# A nanobody against a PTS sugar transporter subunit IIA

The target was subunit IIA of a PTS sugar transporter from Anaerococcus, or possibly one domain of it. Its site combined a largely hydrophobic loop, the faces of neighbouring helices and a more polar edge.

Target sequence: MLSDILFLERMSKVDKVNDWETAIEIATKPLIDDESVKSEYVNDMISSINKYGPYIVIDDYIAIPHAISEENVNKQSMSLLSIKEPVDLLGNPVKLFIVLAPEDRDSHMQSLAELSELLMDEEKKDIFINGSLEEINELIKKGA

Starting nanobody: EVQLVESGGGLVQAGGSLRLSCVASGITYDMPYMAWYRQPPGNERDWVATILLGVTAYADSVKGRFTVSRDNAKNTLYLQMNSLEPEDTATYYCWDALKDIWGQGTLVTVSS

Predicted complex (target, then binder):
């Protein structure tokens, strides 16, 4: 269930960040604090984006950063950062960072399916991008 | 062990179309988070498109001309390329973004 790995304590909202690297750091902090990931996971994700480009930008304004590092992920988890002012990610404006921390390469399929269904609905996608954290959390709890 | 194999490349005139395929083989394989890249001659590998289950995104240079899709029953990812331009000439690769597995690439040449 998406709601088991992405919930209100793992969500943040800010007005502005200086760059996408900082956005990923801020987005990941709740997972570091609850020991779902090691702090090194931030650098793993940044390195992947630098190596492979902006493949993590999904639709307008949404990025789903991840790395395939089992050693820096302690538990399957997700976190979310909503930003009011778009930040540039390699030429792509982003307002929503959803960090994906897979425990292994196959462990997160159901949560990705739930997330995909929510993001394919234009009204629900707008709530993810522009809504309050409480609105986003209620959407996830109700499911796709 | 999962292997990705691209096919469908070839020589096409500008304005034409091609459909590339990326077939996954090996054990049971889901392709939830896949991407297409291209490497123009003498250049670095560039991101083209991403698909996360039903959600898609495209590089600006291909928006409106390229469509990514998949057929789970055949373990196949597709890239439909329309209105091809000489600048689209490249080796095209599929990539599993979660497993970090690349295909071997398929060459597309767009002539004037």
């Amino acid at each position: 269930m998406l709601s088991d790995i992405l919930f209100l304590e793992r969500m943040s909202k800010v007005d502005k960040v200086n760059d996408w690297e900082t956005a990923i750091e801020i987005a990941t902090k709740p997972l570091i604090d609850d020991e779902s990931v090691k702090s090194e996971y931030v650098n793993d994700m940044i390195s992947s984006i630098n190596k492979y480009g902006p493949y993590i930008v999904i639709d307008d304004y949404i990025a789903i950063p991840h790395a395939i590092s089992e050693e820096n992920v302690n538990k399957q988890s997700m976190s979310l950062l909503s930003i009011k002012e778009p930040v540039d990610l390699l030429g792509n404006p982003v307002k929503l960072f959803i960090v994906l921390a897979p425990e292994d390469r196959d462990s997160h399929m159901q949560s990705l399916a739930e997330l995909s269904e929510l993001l394919m609905d234009e009204e629900k996608k707008d709530i993810f991008i522009n809504g309050s954290l409480e609105e986003i959390n209620e959407l996830i709890k109700k499911g796709a | 062990e999962v292997q990705l194999v691209e096919s469908g490349g070839g020589l096409v005139q500008a304005g034409g179309s091609l459909r590339l395929s990326c077939v996954a083989s090996g054990i049971t394989y889901d392709m939830p988070y896949m991407a297409w890249y291209r490497q123009p001659p003498g250049n670095e590998r560039d991101w083209v498109a991403t698909i996360l289950l039903g959600v898609t995104a495209y590089a600006d240079s291909v928006k409106g001309r390229f469509t990514v899709s998949r057929d789970n029953a055949k373990n196949t990812l597709y890239l439909q390329m329309n209105s091809l331009e000489p600048e689209d000439t490249a080796t095209y690769y599929c990539w599993d973004a979660l497993k970090d597995i690349w295909g071997q690439g398929t060459l597309v040449t767009v002539s004037s």

All structures and outcomes here were computed, and none was measured. Numbering runs sequentially along each chain, with no antibody scheme.

Initially, the binder's CDR2 lay against target Ile58 and the helix bearing Leu112 and Ser116, while CDR1 met target His66 and Met109. CDR3 and several framework aromatics surrounded target Tyr52 and Tyr55, with CDR3 extending to target Arg105. Each step was compared with its parent, the best design up to then.

## CDR3 beside target Tyr52 and Arg105

The first step was Trp95→Tyr + Asp100→Leu. Binder Trp95 had rested on target Tyr52 and Tyr55, while Asp100 hydrogen-bonded to that same Tyr52 and touched target Ile68. The pair came out behind in the prediction and was dropped. The new tyrosine still met both target rings, and the leucine kept Ile68 but lost the hydrogen bond. Either the smaller ring or the lost carboxylate could have been responsible.

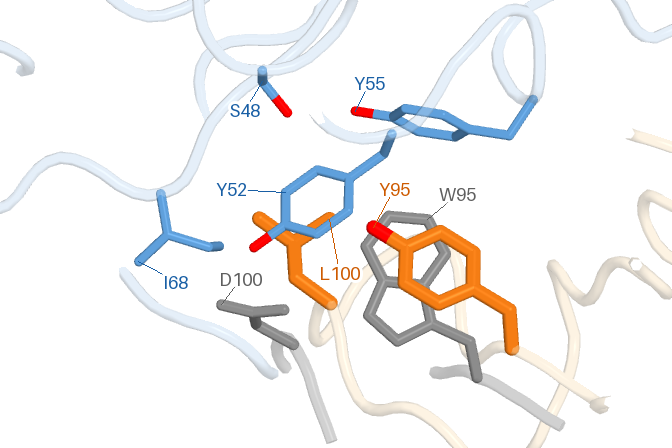
Trp95→Tyr + Asp100→Leu beside target Tyr52, Tyr55 and Ile68, with old side chains gray, new ones orange and target residues blue. These views use one predicted model apiece and draw its polar contacts as dashes; the description keeps to bonds found in a majority of the models.

Lys99→Met changed a residue that lay against target Arg105. The prediction hardly moved, so the parent stayed. Methionine kept that contact. Elsewhere, binder Lys63 lost its salt bridge to target Asp60, and binder Asp100 its hydrogen bond to target Tyr52, suggesting that neither link mattered much.

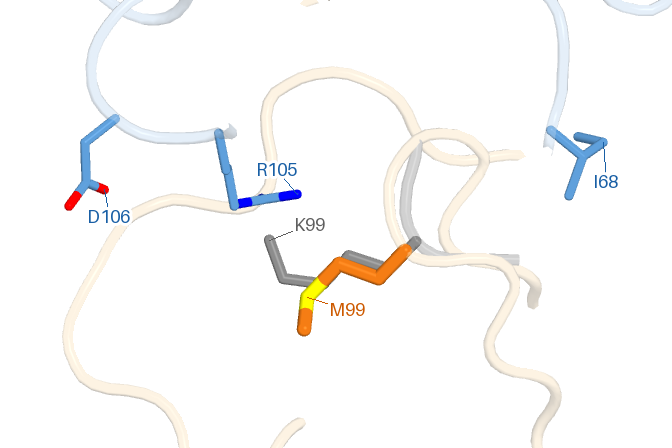
Lys99→Met near target Ile68, Arg105 and Asp106.

## CDR2 and CDR1 around target Ile58

Ala57→Asp replaced a methyl group that sat against target Ile58. The result was a large predicted loss, and alanine stayed. The aspartate still reached Ile58, but binder Tyr33 lost both its contact with that residue and its hydrogen bond to the backbone of target Ile64. A larger, charged group was probably hard to accommodate against this hydrophobic surface.

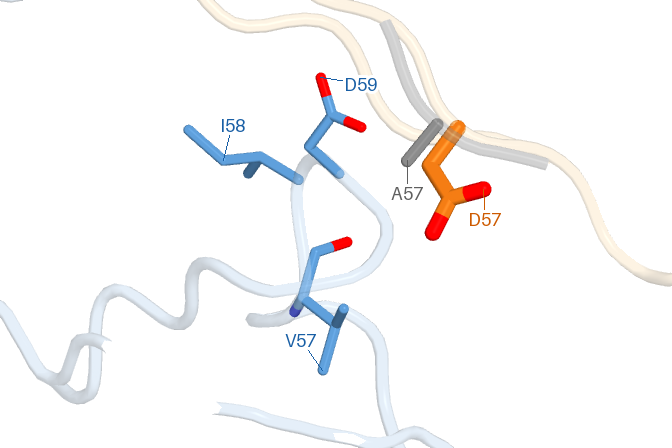
Ala57→Asp beside target Val57, Ile58 and Asp59.

Val55→Leu lengthened a side chain touching target Ile58 and Ser116. The calculation favored it, and it entered the parent. Leucine kept both contacts and also reached target Leu119 and Met120, farther along the helix. Covering that extra hydrophobic surface was the likely benefit, and it came even though the salt bridge from binder Lys63 disappeared.

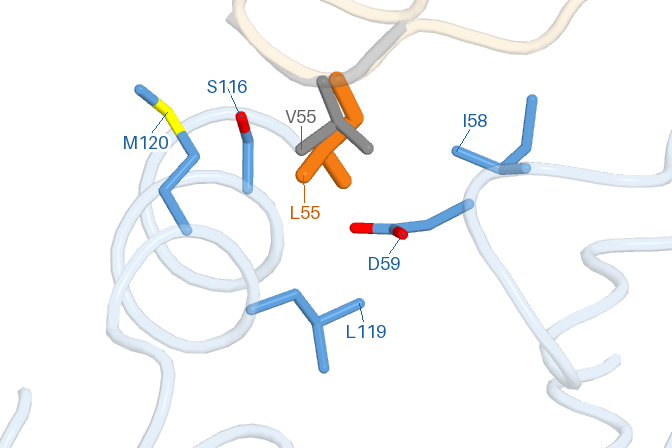
Val55→Leu among target Ile58, Ser116, Leu119 and Met120.

Next came Tyr33→Arg + Leu53→Met. Binder Tyr33 had contacted target Ile58 and His66 and bonded to the Ile64 backbone, and the leucine had covered target Leu112, Ala113 and Ser116. By the model this design was less likely to bind, and it was set aside. Methionine preserved the helix contacts, whereas arginine kept only His66, and binder Ala97 lost its backbone hydrogen bond to that histidine. Trading a ring for a charge seemed the likelier cause, although neither replacement was tried alone.

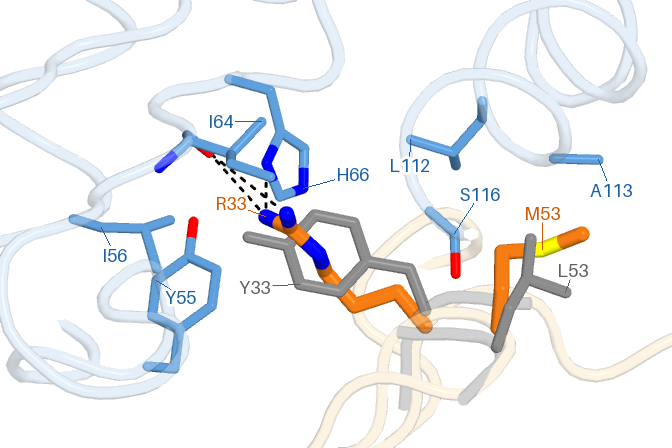
Tyr33→Arg + Leu53→Met with target Ile64, His66, Leu112, Ala113 and Ser116.

## CDR3 at target His66 and CDR2 along the helix

In Leu52→His + Leu98→Trp, the first leucine had bridged target Ile58 and Leu112, and the second had leaned on target His66. The calculation disfavored the pair, and both leucines stayed. Tryptophan spread over target His66, Ile68, Leu100, Pro102 and Arg105, also hydrogen-bonding to the arginine. Histidine, however, lost Leu112, while binder Tyr33 and Thr50 came away from Ile58. A polar ring in a hydrophobic spot may have outweighed anything the tryptophan offered.

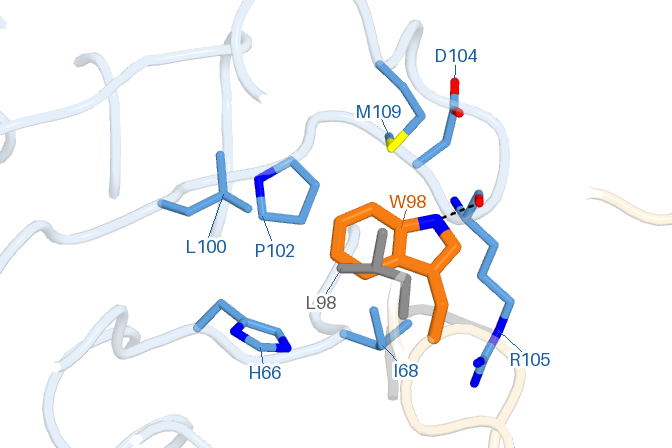
Leu98→Trp among target His66, Ile68, Leu100, Pro102 and Arg105.

Leu98→Gly removed the side chain touching target His66 altogether. It came out level in the prediction and was not kept. The glycine backbone hydrogen-bonded to target Arg105, and binder Tyr33 exchanged its contact with target Ile58 for one with Tyr55. Apparently the leucine contributed little, or these adjustments made up for it.

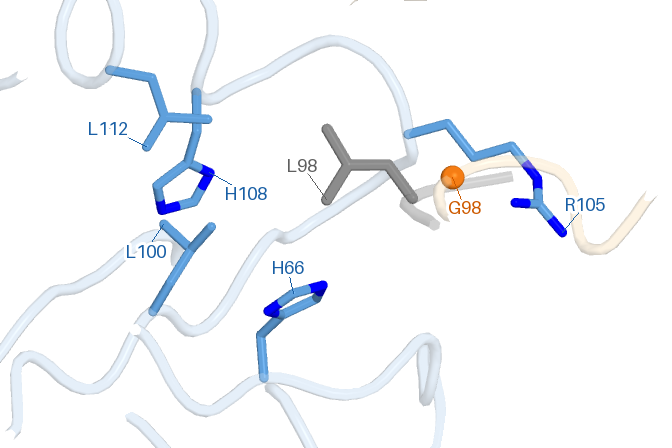
Leu98→Gly near target His66, Arg105 and His108.

Gly54→Gln added a side chain where the binder's backbone had hydrogen-bonded to target Ser116. The model rated binding about as likely as before, and glycine remained. Glutamine touched target Met120, but the backbone bond was gone, plausibly an even trade.

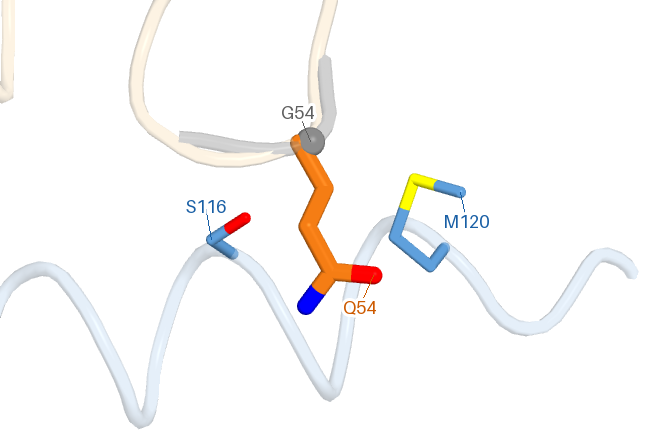
Gly54→Gln beside target Ser116 and Met120.

Ala57→Val + Leu98→Thr altered the residues resting on target Ile58 and His66, respectively. This design fell far behind in the prediction and was discarded. Valine only grazed target Val57 and Ile58, threonine met target Arg105 and His108, and binder Leu53 lost target Leu112. Since position 98 had tolerated glycine and position 57 had fared badly with aspartate, suspicion fell on the valine. Its branching may have disturbed the seating of CDR2, though this step could not establish that.

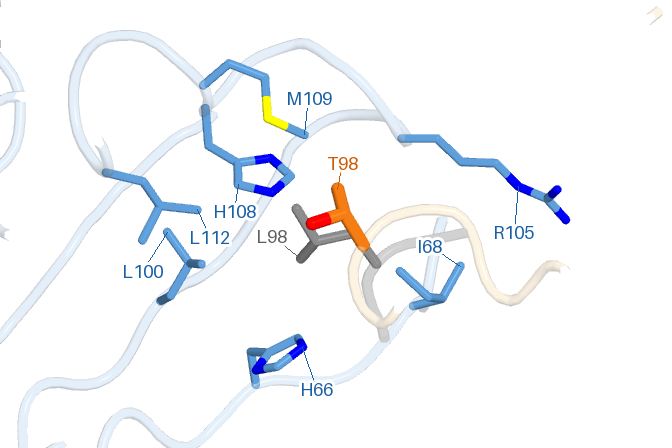
Leu98→Thr near target His66, Arg105 and His108.

Leu52→Phe + Leu53→Phe changed neighbours that together covered target Ile58, Leu112, Ala113 and Ser116. The outcome was a predicted gain, and both were carried forward. Binder Phe52 kept Ile58 and Leu112 and added target Ile64 and Ser116, while Phe53 met the same helix residues as its predecessor. Binder Tyr33 now lay against Ile64 and bonded to the backbone of target Tyr55. Larger nonpolar rings probably filled the space between loop and helix more fully, but their separate contributions were unresolved.

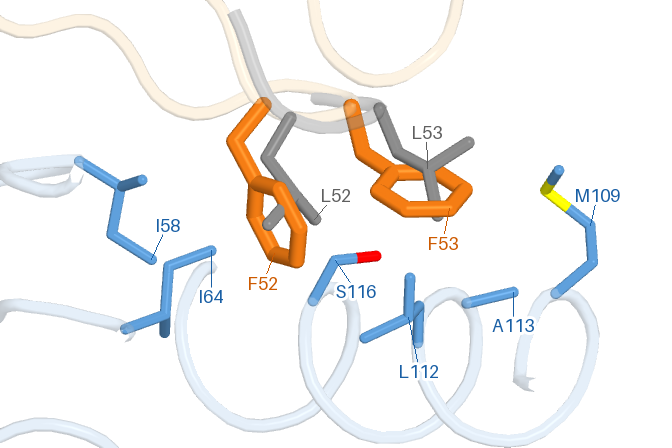
Leu52→Phe + Leu53→Phe against target Ile58, Ile64, Leu112, Ala113 and Ser116.

Thr50→Tyr replaced a small residue hydrogen-bonded to the backbone of target Tyr55. The model made this variant much less likely to bind, so threonine stayed. Tyrosine bonded to the target backbone at Val57, Ile58 and Asp59 and pressed against the first two. Meanwhile binder Ala57 lost those very residues, and binder Tyr33 lost target Ile64. The bulky ring seemed to have made its contacts by displacing its neighbours.

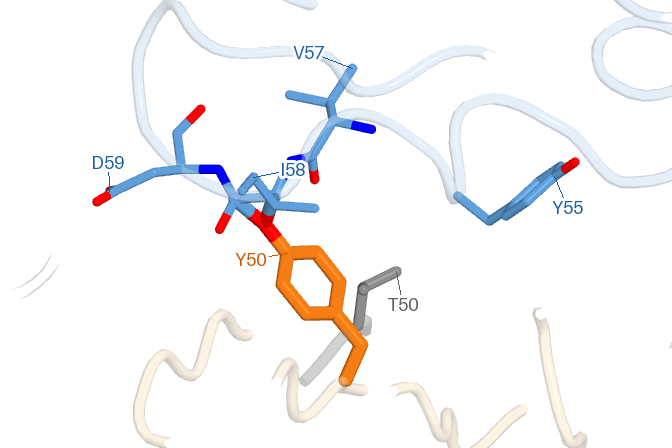
Thr50→Tyr beside target Tyr55, Val57, Ile58 and Asp59.

## CDR3 along the polar edge

Leu98→Asp put a charge on a residue that, in this parent, touched target Met109. There was no appreciable predicted change, and leucine was retained. Aspartate kept the Met109 contact, while binder Asp100 slipped off target Ile68. As with glycine, the position appeared undemanding.

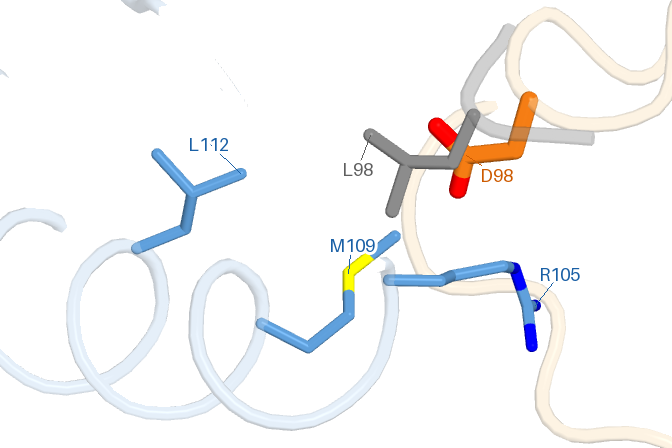
Leu98→Asp near target Arg105, Met109 and Leu112.

Lys99→Asn removed a lysine that by now formed a salt bridge with target Asp106 and, through its backbone, a hydrogen bond to target Arg105. The calculation was essentially indifferent, and the parent stood. Asparagine lost both interactions and merely brushed Arg105. They were probably worth little, as is common where water competes for polar groups.

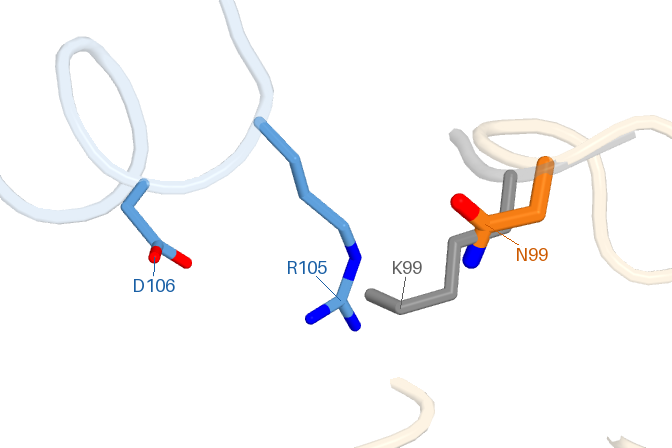
Lys99→Asn beside target Arg105 and Asp106.

Lys99→Ser + Asp100→Glu replaced that same lysine along with an aspartate that now touched only target Ile68. The pair came out ahead in the prediction and became the parent. Serine scarcely reached Arg105, but glutamate kept Ile68 while both lying against target Tyr52 and hydrogen-bonding to it. Because earlier replacements at position 99 had been neutral, glutamate's longer reach was the more plausible explanation, although serine may have contributed.

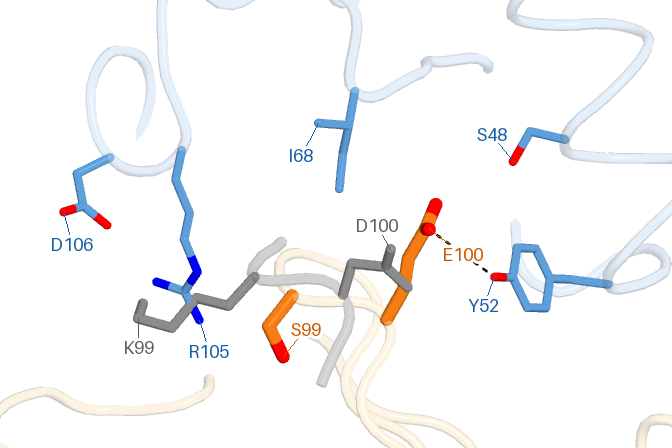
Lys99→Ser + Asp100→Glu with target Tyr52, Ile68, Arg105 and Asp106.

## Around the target tyrosines and the flank of CDR2

Thr50→Val exchanged the hydroxyl bonded to the backbone of target Tyr55 for a methyl group. Neither gain nor loss was evident in the prediction, and threonine stayed. Valine gave up the bond but touched target Ile58, as did binder Tyr33. Set beside the tyrosine result, this suggested that compact size mattered more here than hydrogen bonding.

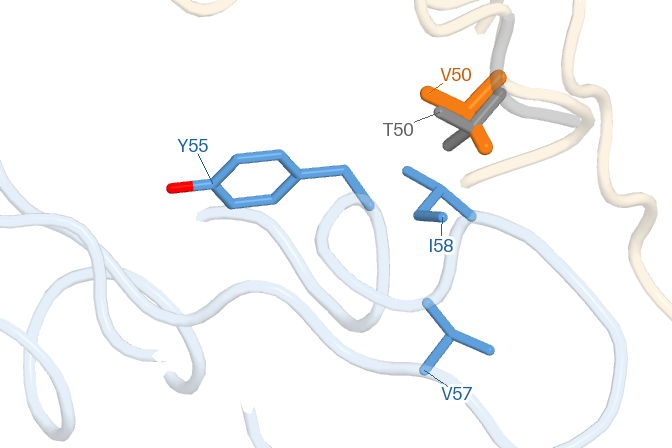
Thr50→Val beside target Tyr55, Val57 and Ile58.

Glu100→Met replaced the glutamate that spanned target Tyr52 and Ile68 and hydrogen-bonded to the tyrosine. By the model, the two designs were about equally likely to bind, so glutamate remained. Methionine touched both residues without the bond, implying that reach counted for more than charge. Leucine at this position, in the first step, had contacted only Ile68.

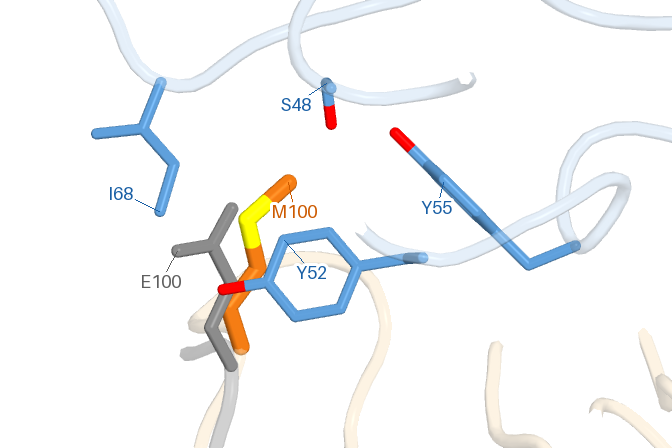
Glu100→Met near target Tyr52, Tyr55 and Ile68.

Tyr58→Val shortened a binder residue that only skimmed target Asn92. The variant ran about even with its parent in the calculation and was not adopted. Valine made no lasting contact with the target, consistent with a peripheral position.

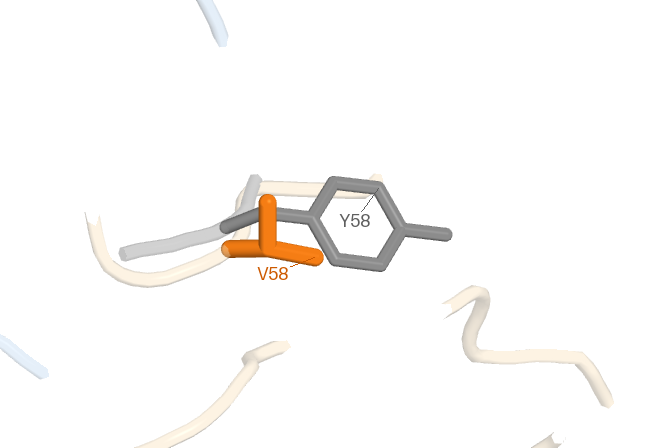
Tyr58→Val, with no target residue close enough to be drawn.

## The interface as a whole

The best design carried Leu52→Phe + Leu53→Phe + Val55→Leu + Lys99→Ser + Asp100→Glu. It came out far ahead of the starting nanobody in the prediction, with a confidently modelled interface.

Final nanobody: EVQLVESGGGLVQAGGSLRLSCVASGITYDMPYMAWYRQPPGNERDWVATIFFGLTAYADSVKGRFTVSRDNAKNTLYLQMNSLEPEDTATYYCWDALSEIWGQGTLVTVSS

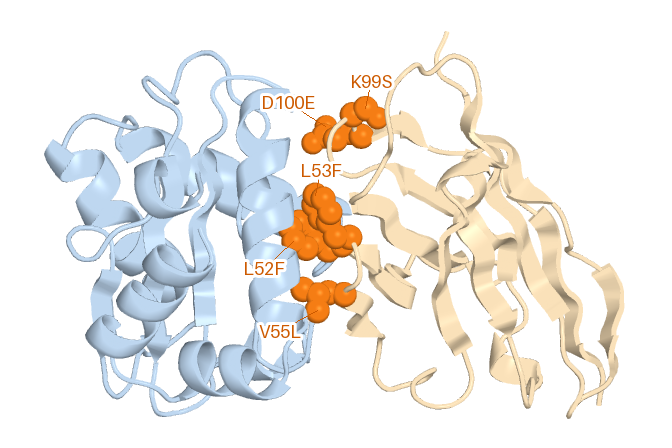
The whole final complex, with the target pale blue, the binder pale orange and side chains that differ from the start as orange spheres.

The predictions favored generous hydrophobic coverage between target Ile58 and Ile64 and the helix from Leu112 to Met120. The binder supplied it with the phenylalanine pair at 52 and 53 and leucine at 55, supported by Tyr33. A second patch, around target Tyr52 and Tyr55, was held by binder Tyr37, Trp47, Trp95 and Trp102, none of which was varied alone. Beside them, the model appeared to prefer a long side chain at binder position 100, glutamate or methionine, able to reach both target Tyr52 and Ile68.

Close to the target loop, the calculation favored small binder residues: alanine at 57, and threonine or valine at 50. Binder positions 54, 58, 98 and 99 tolerated every single replacement tried. The clearest things to avoid were aspartate at 57 and a bulky ring at 50, while paired replacements also cast doubt on valine at 57, arginine at 33 and histidine at 52. Added hydrogen bonds were a poor guide to predicted gains, which tended to come from extending nonpolar contact while keeping CDR2 seated on target Ile58.